Client: The target is an antibiotic biosynthesis monooxygenase from Nitrososphaerota: MFVMIADIQLKEGVEDDFKNWFAESNKVLCNFPGFISRKFLKSSDGTYRILVEHESKETFIKMHQSPEHEKVHPTGHSFMSADPQRKTYEVAAE

The starting binder is a nanobody, numbered sequentially along its chain: QVQLQESGGGLVQPGGSLRLSCSASGSISGLYYVGWYRQALGKQRELVANIYRLGGIYYIDSVKGRFTISRDNAKNMVYLQMNSLKPEDTAVYFCNAYQLIDLDNFQYARYWGQGTQVTVSS

The predicted pose of the binder on its target:
């Protein structure tokens, strides 16, 4: 199982618009083979993350490089104040 | 590495037009996206327009309908046609590329040109 965590920063005042976009983008991205979950997370201190789970790195890459991802990604990027910082993980224990 | 060189900046009156060009040292067809940012005096650099690898295009609201981004993959060129220019469009315009350089770790590199000055004044 493949996990990607992205630390993101949002522009001032756009959190609700970003949540709406995130929910709509999930409707598209959840149809890809290997999709498990995609969640927008807010910490108690107000920092934001996106958590993505896929069956494999290969299935995630296919989704990430797809025409469908390109259609939704520009709008999501427009809400951000900095480039996402990404890390990838394999599940070590459950 | 991608090296980027802008041209086409200059002084223009309000309502005028300019066409910016960006020459890339390598293929642009495989870049995650390529496009334009701008920085006005005393402001942070802001995104203006991007073209994504498969042809997705984004513009900030303040330039929609006035600016057109395009590319020529065969020539490794990116263009910004700027029409109906306003004083608030005055800035240094930077060509920009965003490339996936490590597929295993999803690491990206961002490359900048040196910038070209656009001045819109009466």
């Amino acid at each position: 199982m493949f996990v990607m965590i992205a630390d993101i920063q949002l522009k001032e005042g756009v959190e609700d618009d970003f949540k709406n976009w995130f929910a709509e983008s999930n409707k598209v991205l959840c149809n890809f083979p290997g999709f498990i979950s995609r969640k927008f997370l807010k910490s108690s201190d107000g920092t934001y993350r996106i958590l993505v789970e896929h069956e494999s790195k290969e299935t995630f890459i296919k989704m990430h490089q797809s025409p469908e991802h390109e259609k939704v990604h520009p709008t999501g990027h427009s809400f951000m104040s900095a480039d996402p910082q990404r890390k990838t993980y394999e599940v070590a224990a459950e | 590495q991608v090296q980027l060189q802008e041209s086409g900046g200059g002084l223009v009156q309000p309502g005028g037009s300019l066409r910016l060009s960006c020459s890339a040292s390598g293929s642009i067809s495989g870049l995650y996206y390529v496009g334009w940012y701008r920085q006005a005096l005393g402001k942070q650099r802001e995104l203006v327009a991007n073209i994504y690898r498969l042809g997705g295009i984004y513009y900030i609201d303040s330039v929609k309908g006035r600016f057109t981004i395009s590319r020529d993959n065969a020539k490794n060129m990116v263009y910004l046609q700027m029409n109906s220019l306003k004083p608030e469009d005055t800035a240094v315009y930077f060509c920009n590329a965003y490339q996936l350089i490590d597929l295993d770790n999803f690491q990206y590199a961002r490359y900048w040109g040196q910038g070209t000055q656009v001045t819109v004044s009466s």

Consultant: All structures and outcomes here are computed predictions, untested by experiment.

Client: What happens if the binder's CDR2 takes the edit leucine 54 to tyrosine?

Consultant: Leu54 rests against the target's Pro67 and Glu70, and its backbone hydrogen-bonds to Glu70. The variant scores below the starting design, which stays the running best. No reliable pose emerges; the ring may be too bulky for this helical surface.

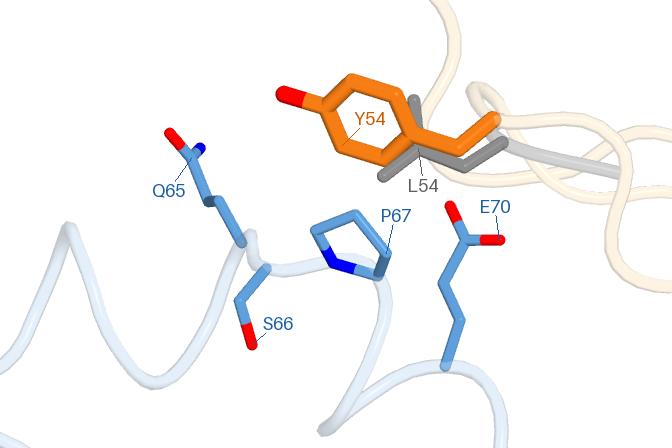
Leucine 54 to tyrosine near the target's Pro67 and Glu70, with the old side chain gray, the new one orange and target residues blue. Each close-up shows one of several predicted models, with close polar atoms joined by dashes; some don't hold up in repeat predictions, and the text doesn't count them.

Client: And tyrosine 52 to histidine, in the same loop?

Consultant: Tyr52 lies against the target's Glu70 and Pro74 and hydrogen-bonds to its His73. Histidine comes out far behind in the prediction, with the binder's placement uncertain. The smaller ring probably cannot cover the proline and reach His73 at once.

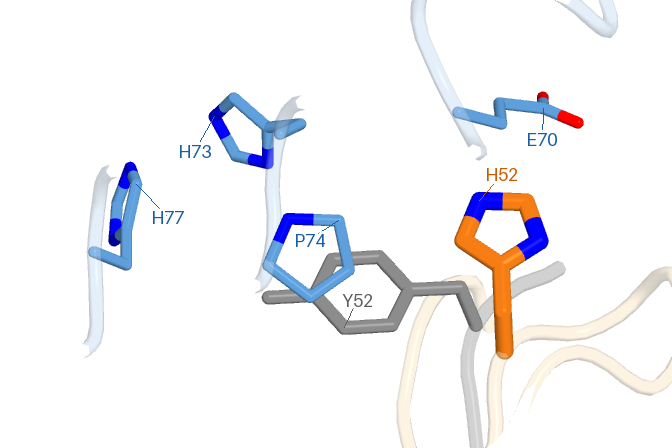
Tyrosine 52 to histidine, by the target's Glu70, His73 and Pro74.

Client: What about tyrosine 52 to asparagine with arginine 53 to leucine?

Consultant: Next to Tyr52, the binder's Arg53 hydrogen-bonds to the backbone of the target's Gln65 and, through its own backbone, to Glu70. Together the edits score far below the running best, without a dependable pose. Asparagine lacks the ring and leucine the hydrogen-bonding side chain, so either could be responsible.

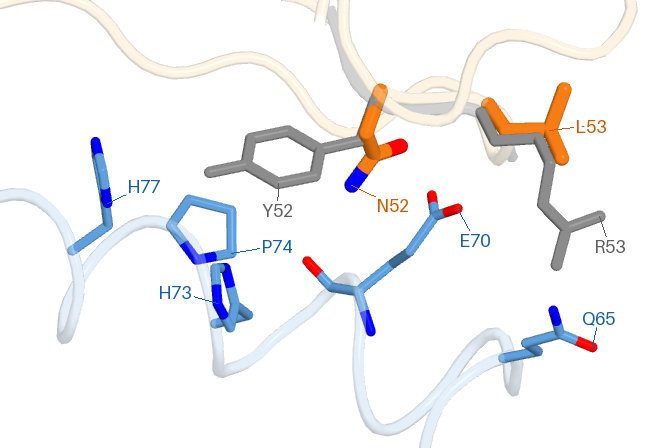
Tyrosine 52 to asparagine and arginine 53 to leucine, overlaid on the earlier pose near the target's Gln65, Glu70 and Pro74.

Client: How does leucine 54 to asparagine fare?

Consultant: This replaces the side chain covering the target's Pro67 and Glu70, and it scores far below the running best. The pose is unresolved. Asparagine is close to leucine in size but polar, which suggests that nonpolar surface matters here.

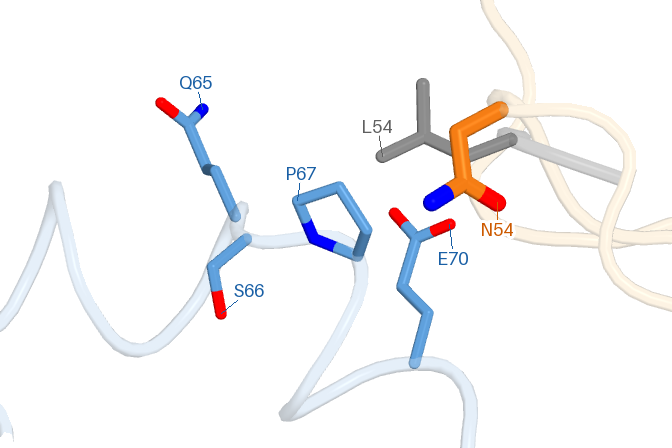
Leucine 54 to asparagine, beside the target's Pro67 and Glu70.

Client: In CDR3, what does aspartate 104 to tyrosine do?

Consultant: Asp104 holds the target's Lys57 through a salt bridge and a backbone hydrogen bond. The variant comes out behind in the prediction and has no trustworthy pose. A neutral tyrosine cannot pair with lysine's positive charge, which is the likely cost.

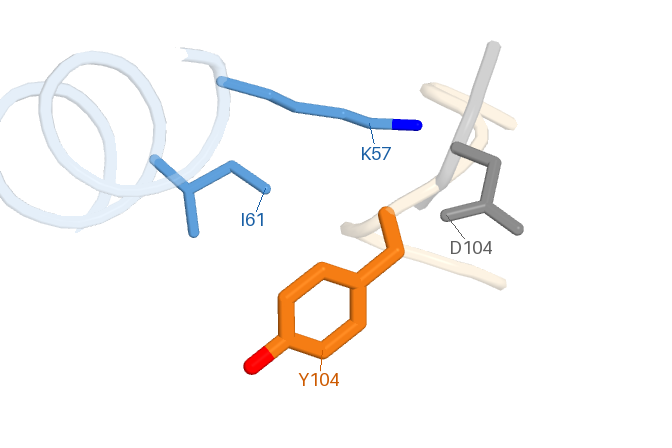
Aspartate 104 to tyrosine, with the target's Lys57 and Ile61.

Client: And phenylalanine 106 to glutamine?

Consultant: Phe106 nestles among the target's Phe2, Phe60, Ile61, His64 and Thr88, between helix and strand. Glutamine scores far below the running best, and the binder finds no clear position. A flexible polar amide is presumably a poor filling for this largely hydrophobic pocket.

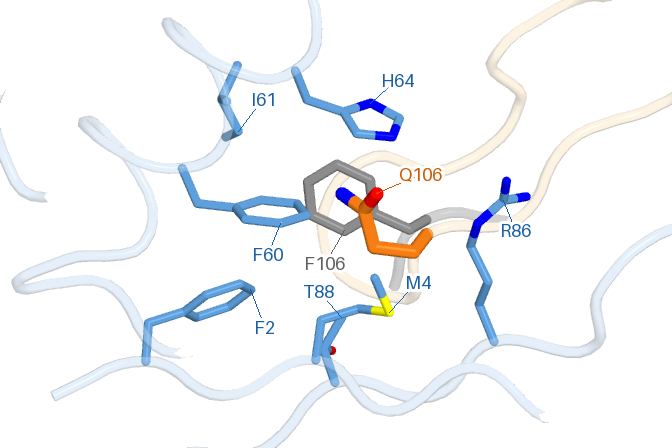
Phenylalanine 106 to glutamine, among the target's Phe2, Phe60, Ile61, His64 and Thr88.

Client: Next door, what about glutamine 107 to tyrosine?

Consultant: Gln107 hydrogen-bonds to the backbone of the target's Arg86, on a strand. In the prediction, tyrosine comes out behind. Its contacts are uncertain, but a long, rigid ring probably cannot present a bonding group where glutamine's amide does.

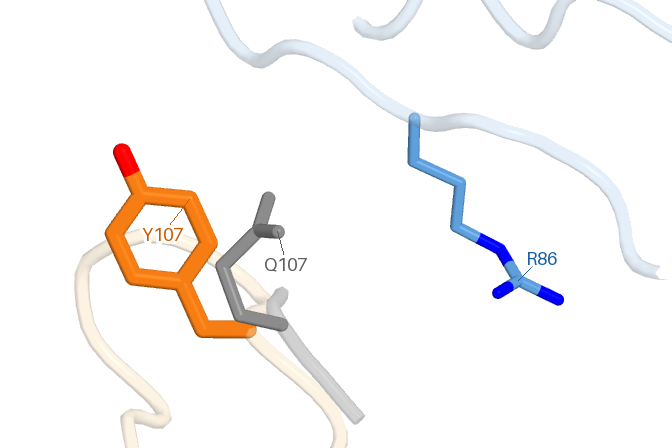
Glutamine 107 to tyrosine, beside the target's Arg86.

Client: What does leucine 54 to lysine give?

Consultant: The leucine touches the target's Pro67 and the acidic Glu70. Lysine scores below the running best and yields no settled pose. Any attraction to the glutamate seems not to replace leucine's fit. Lysine and tyrosine both offer more nonpolar surface than asparagine, perhaps explaining their smaller losses.

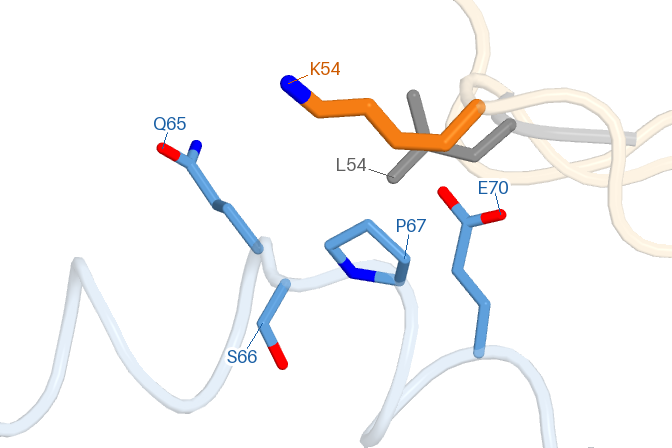
Leucine 54 to lysine, near the target's Pro67 and Glu70.

Client: Suppose tyrosine 33 to phenylalanine is combined with tyrosine 58 to phenylalanine?

Consultant: Tyr33, in CDR1, only grazes the target's His77 and Asp83, while Tyr58, in CDR2, lies on its Pro74 and Ser78. This pair comes out ahead in the prediction and becomes the running best. Phe33 now packs against His77, and Phe58 keeps both contacts. Shedding the hydroxyls may let the rings sit more comfortably on the helix, though neither edit can be credited alone.

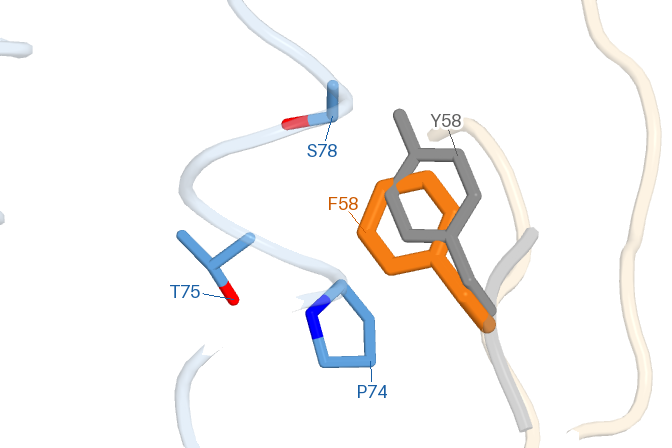
Tyrosine 58 to phenylalanine, against the target's Pro74, Thr75 and Ser78.

Client: From there, what about glycine 55 to valine?

Consultant: Gly55, in CDR2, makes a backbone hydrogen bond to the target's Glu70. The variant scores about level with the running best and is not kept. Val55 retains that bond and touches the target's Pro67, Glu70 and Lys71, while the binder's Arg53 gains a hydrogen bond to Gln65 and a salt bridge to Glu70. However, the binder loses Gly56's bond to Glu70, Tyr98's contact with Asp83 and Asp104's salt bridge to Lys57. Gains and losses appear to cancel.

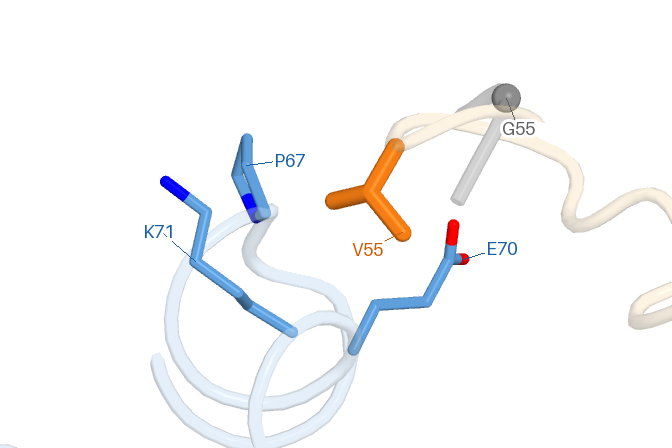
Glycine 55 to valine, by the target's Pro67, Glu70 and Lys71.

Client: How about glutamine 107 to aspartate with tyrosine 108 to phenylalanine?

Consultant: Gln107 bonds to the backbone of the target's Arg86; Tyr108 leans on that arginine and hydrogen-bonds to the target's His64. The combination scores far below the running best, with no credible pose. Both side-chain hydrogen bonds are at stake, and this variant cannot separate the effects.

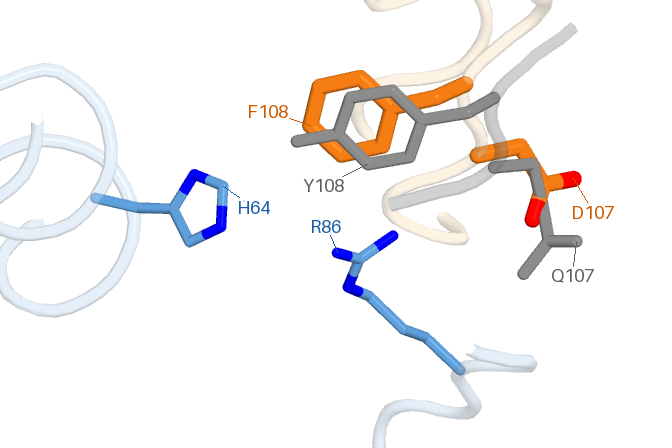
Glutamine 107 to aspartate and tyrosine 108 to phenylalanine, near the target's His64 and Arg86.

Client: And phenylalanine 33 to arginine with leucine 103 to isoleucine?

Consultant: Phe33 rests on the target's His77, and Leu103, in CDR3, on its Ile61. These edits come out far behind in the prediction, leaving the placement unclear. Arginine brings charge to a ring-packing site and isoleucine branches nearer the backbone; either might spoil the fit.

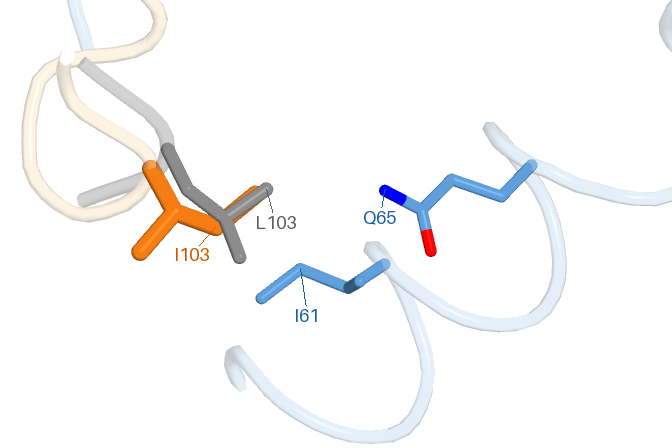
Leucine 103 to isoleucine, with the target's Ile61 and Gln65.

Client: What does tyrosine 108 to phenylalanine do alone?

Consultant: It removes the hydroxyl from a residue that bonds to the target's His64 and packs on its Arg86. The variant scores above the running best and takes its place. Phe108 stays on Arg86 without the hydrogen bond, and the binder's Phe106 gains contact with Arg86 while leaving the target's Phe2 and Thr88. The binder's Tyr98 loses contact with Asp83. The loop may settle better around the arginine, and the earlier pair's loss now points to Asp107.

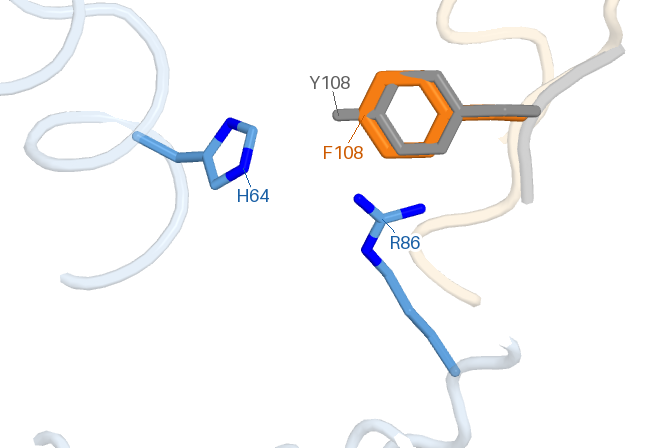
Tyrosine 108 to phenylalanine, by the target's His64 and Arg86.

Client: What about leucine 100 to valine?

Consultant: Leu100, in CDR3, just brushes the target's Gln65. Valine scores far below the running best, and no firm pose is found. So light a contact does not explain that; perhaps leucine supports the loop's shape.

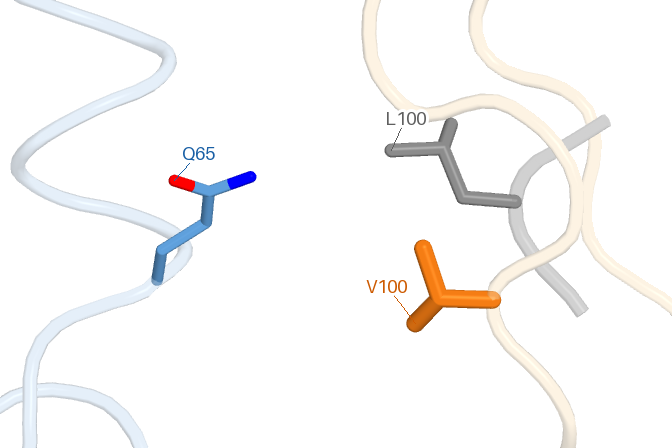
Leucine 100 to valine, near the target's Gln65.

Client: And aspartate 104 to leucine?

Consultant: Asp104 still forms its salt bridge with the target's Lys57. Leucine comes out far behind in the prediction, with its contacts undetermined. Like tyrosine, it removes the negative charge, strengthening the inference that the charge pair matters.

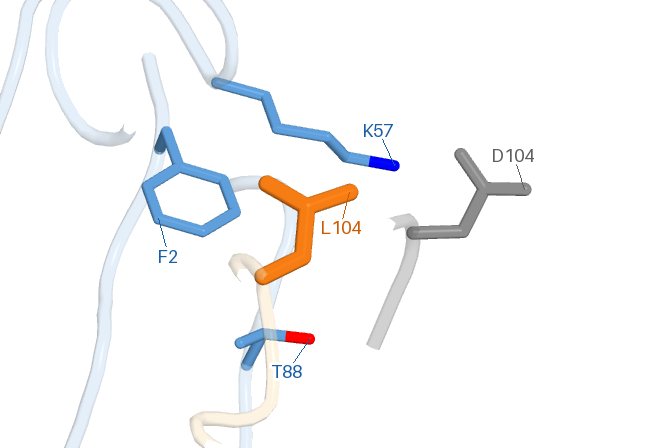
Aspartate 104 to leucine, overlaid on the earlier pose with the target's Phe2, Lys57 and Thr88.

Client: What follows from tyrosine 52 to aspartate with leucine 54 to tryptophan?

Consultant: Tyr52 covers the target's Glu70 and Pro74, and Leu54 its Pro67 and Glu70. The variant scores far below the running best and lacks a convincing pose. Aspartate could repel Glu70 and tryptophan could crowd Pro67, but their shares are unknown.

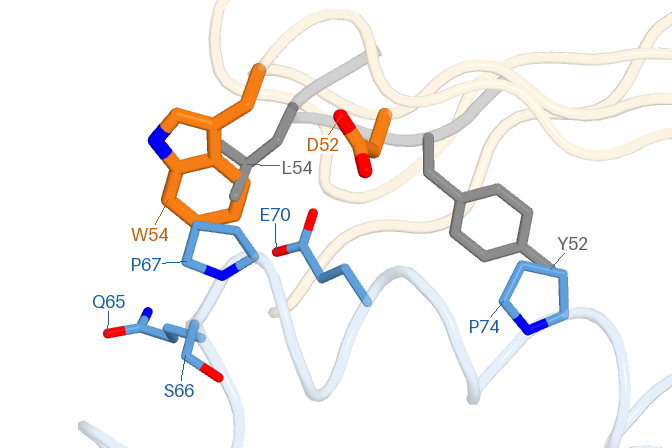
Tyrosine 52 to aspartate and leucine 54 to tryptophan, around the target's Pro67, Glu70 and Pro74.

Client: And tyrosine 52 to threonine with tyrosine 98 to methionine?

Consultant: Tyr52 spans the target's Glu70 and Pro74, while Tyr98, in CDR3, hydrogen-bonds to its Arg86. The prediction puts this variant far behind. Thr52 touches and hydrogen-bonds to Glu70 but misses Pro74, and Met98 only skims the target's His77 and Arg86. The binder's Arg110 gains packing on Asp83, apparently too little to compensate. Either lost tyrosine could account for the drop.

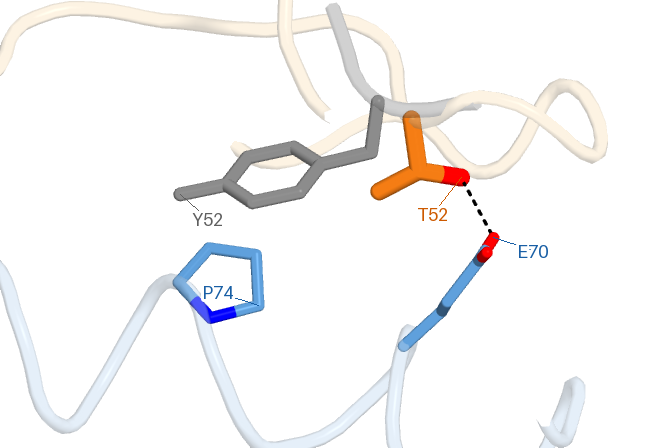
Tyrosine 52 to threonine, beside the target's Glu70 and Pro74.

Client: What about glycine 56 to alanine?

Consultant: Gly56, in CDR2, hydrogen-bonds through its backbone to the target's Glu70. Alanine scores far above the running best and is kept. It preserves that bond and adds packing against Glu70. The binder's framework Tyr37 also gains a hydrogen bond to the target's His77, and Leu54 reaches the target's Ser66. The methyl group probably fills a small gap and may steady the loop.

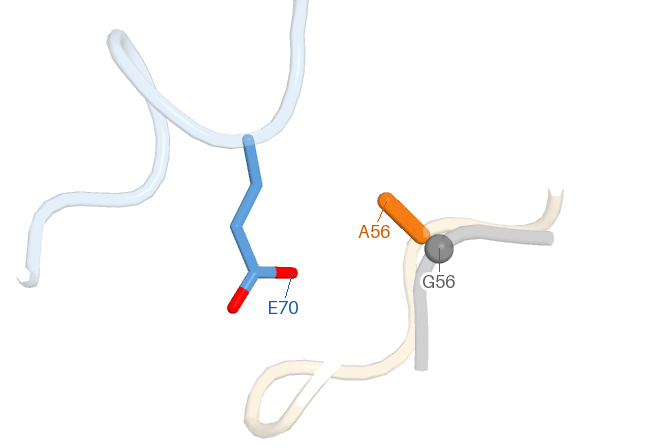
Glycine 56 to alanine, against the target's Glu70.

Client: Which design is best overall?

Consultant: That one, carrying Phe33, Ala56, Phe58 and Phe108. It comes out far ahead of the start, with a confidently predicted interface: QVQLQESGGGLVQPGGSLRLSCSASGSISGLYFVGWYRQALGKQRELVANIYRLGAIFYIDSVKGRFTISRDNAKNMVYLQMNSLKPEDTAVYFCNAYQLIDLDNFQFARYWGQGTQVTVSS

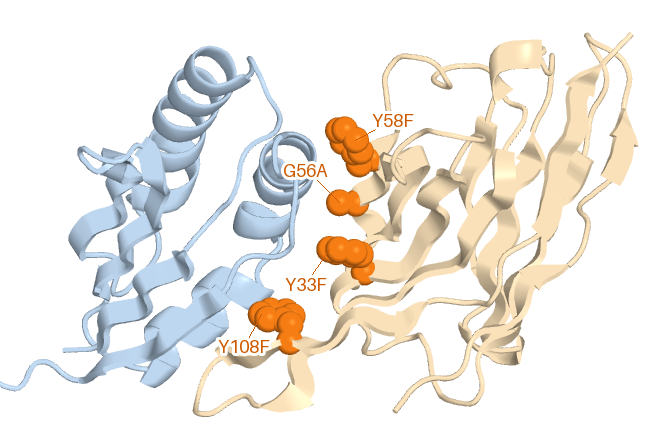
The final complex, with the target pale blue, the binder pale orange and side chains that differ from the start as orange spheres.

Client: What does this target want from a binder?

Consultant: The predictions favor a CDR2 that grips the target's Glu70 through backbone hydrogen bonds from binder positions 53, 54 and 56, with a small alanine at 56. They favor leucine at 54 over the target's Pro67, tyrosine at 52 against its His73 and Pro74, and, as a pair, phenylalanines at 33 and 58 along the same helical stretch.

In CDR3, they favor aspartate at 104 facing the target's Lys57 and phenylalanine at 106 against its Met4, Phe60 and His64. The target's Arg86 is best served by glutamine at 107 bonding to its backbone and phenylalanine at 108 packing on it.

The edits to avoid are those that shrink the binder's Tyr52, make position 54 polar or bulky, neutralize Asp104, make position 106 polar or replace Gln107. Even the lightly touching Leu100 seems best left alone, and extra contacts, as with Val55, need not improve predicted binding when others are lost.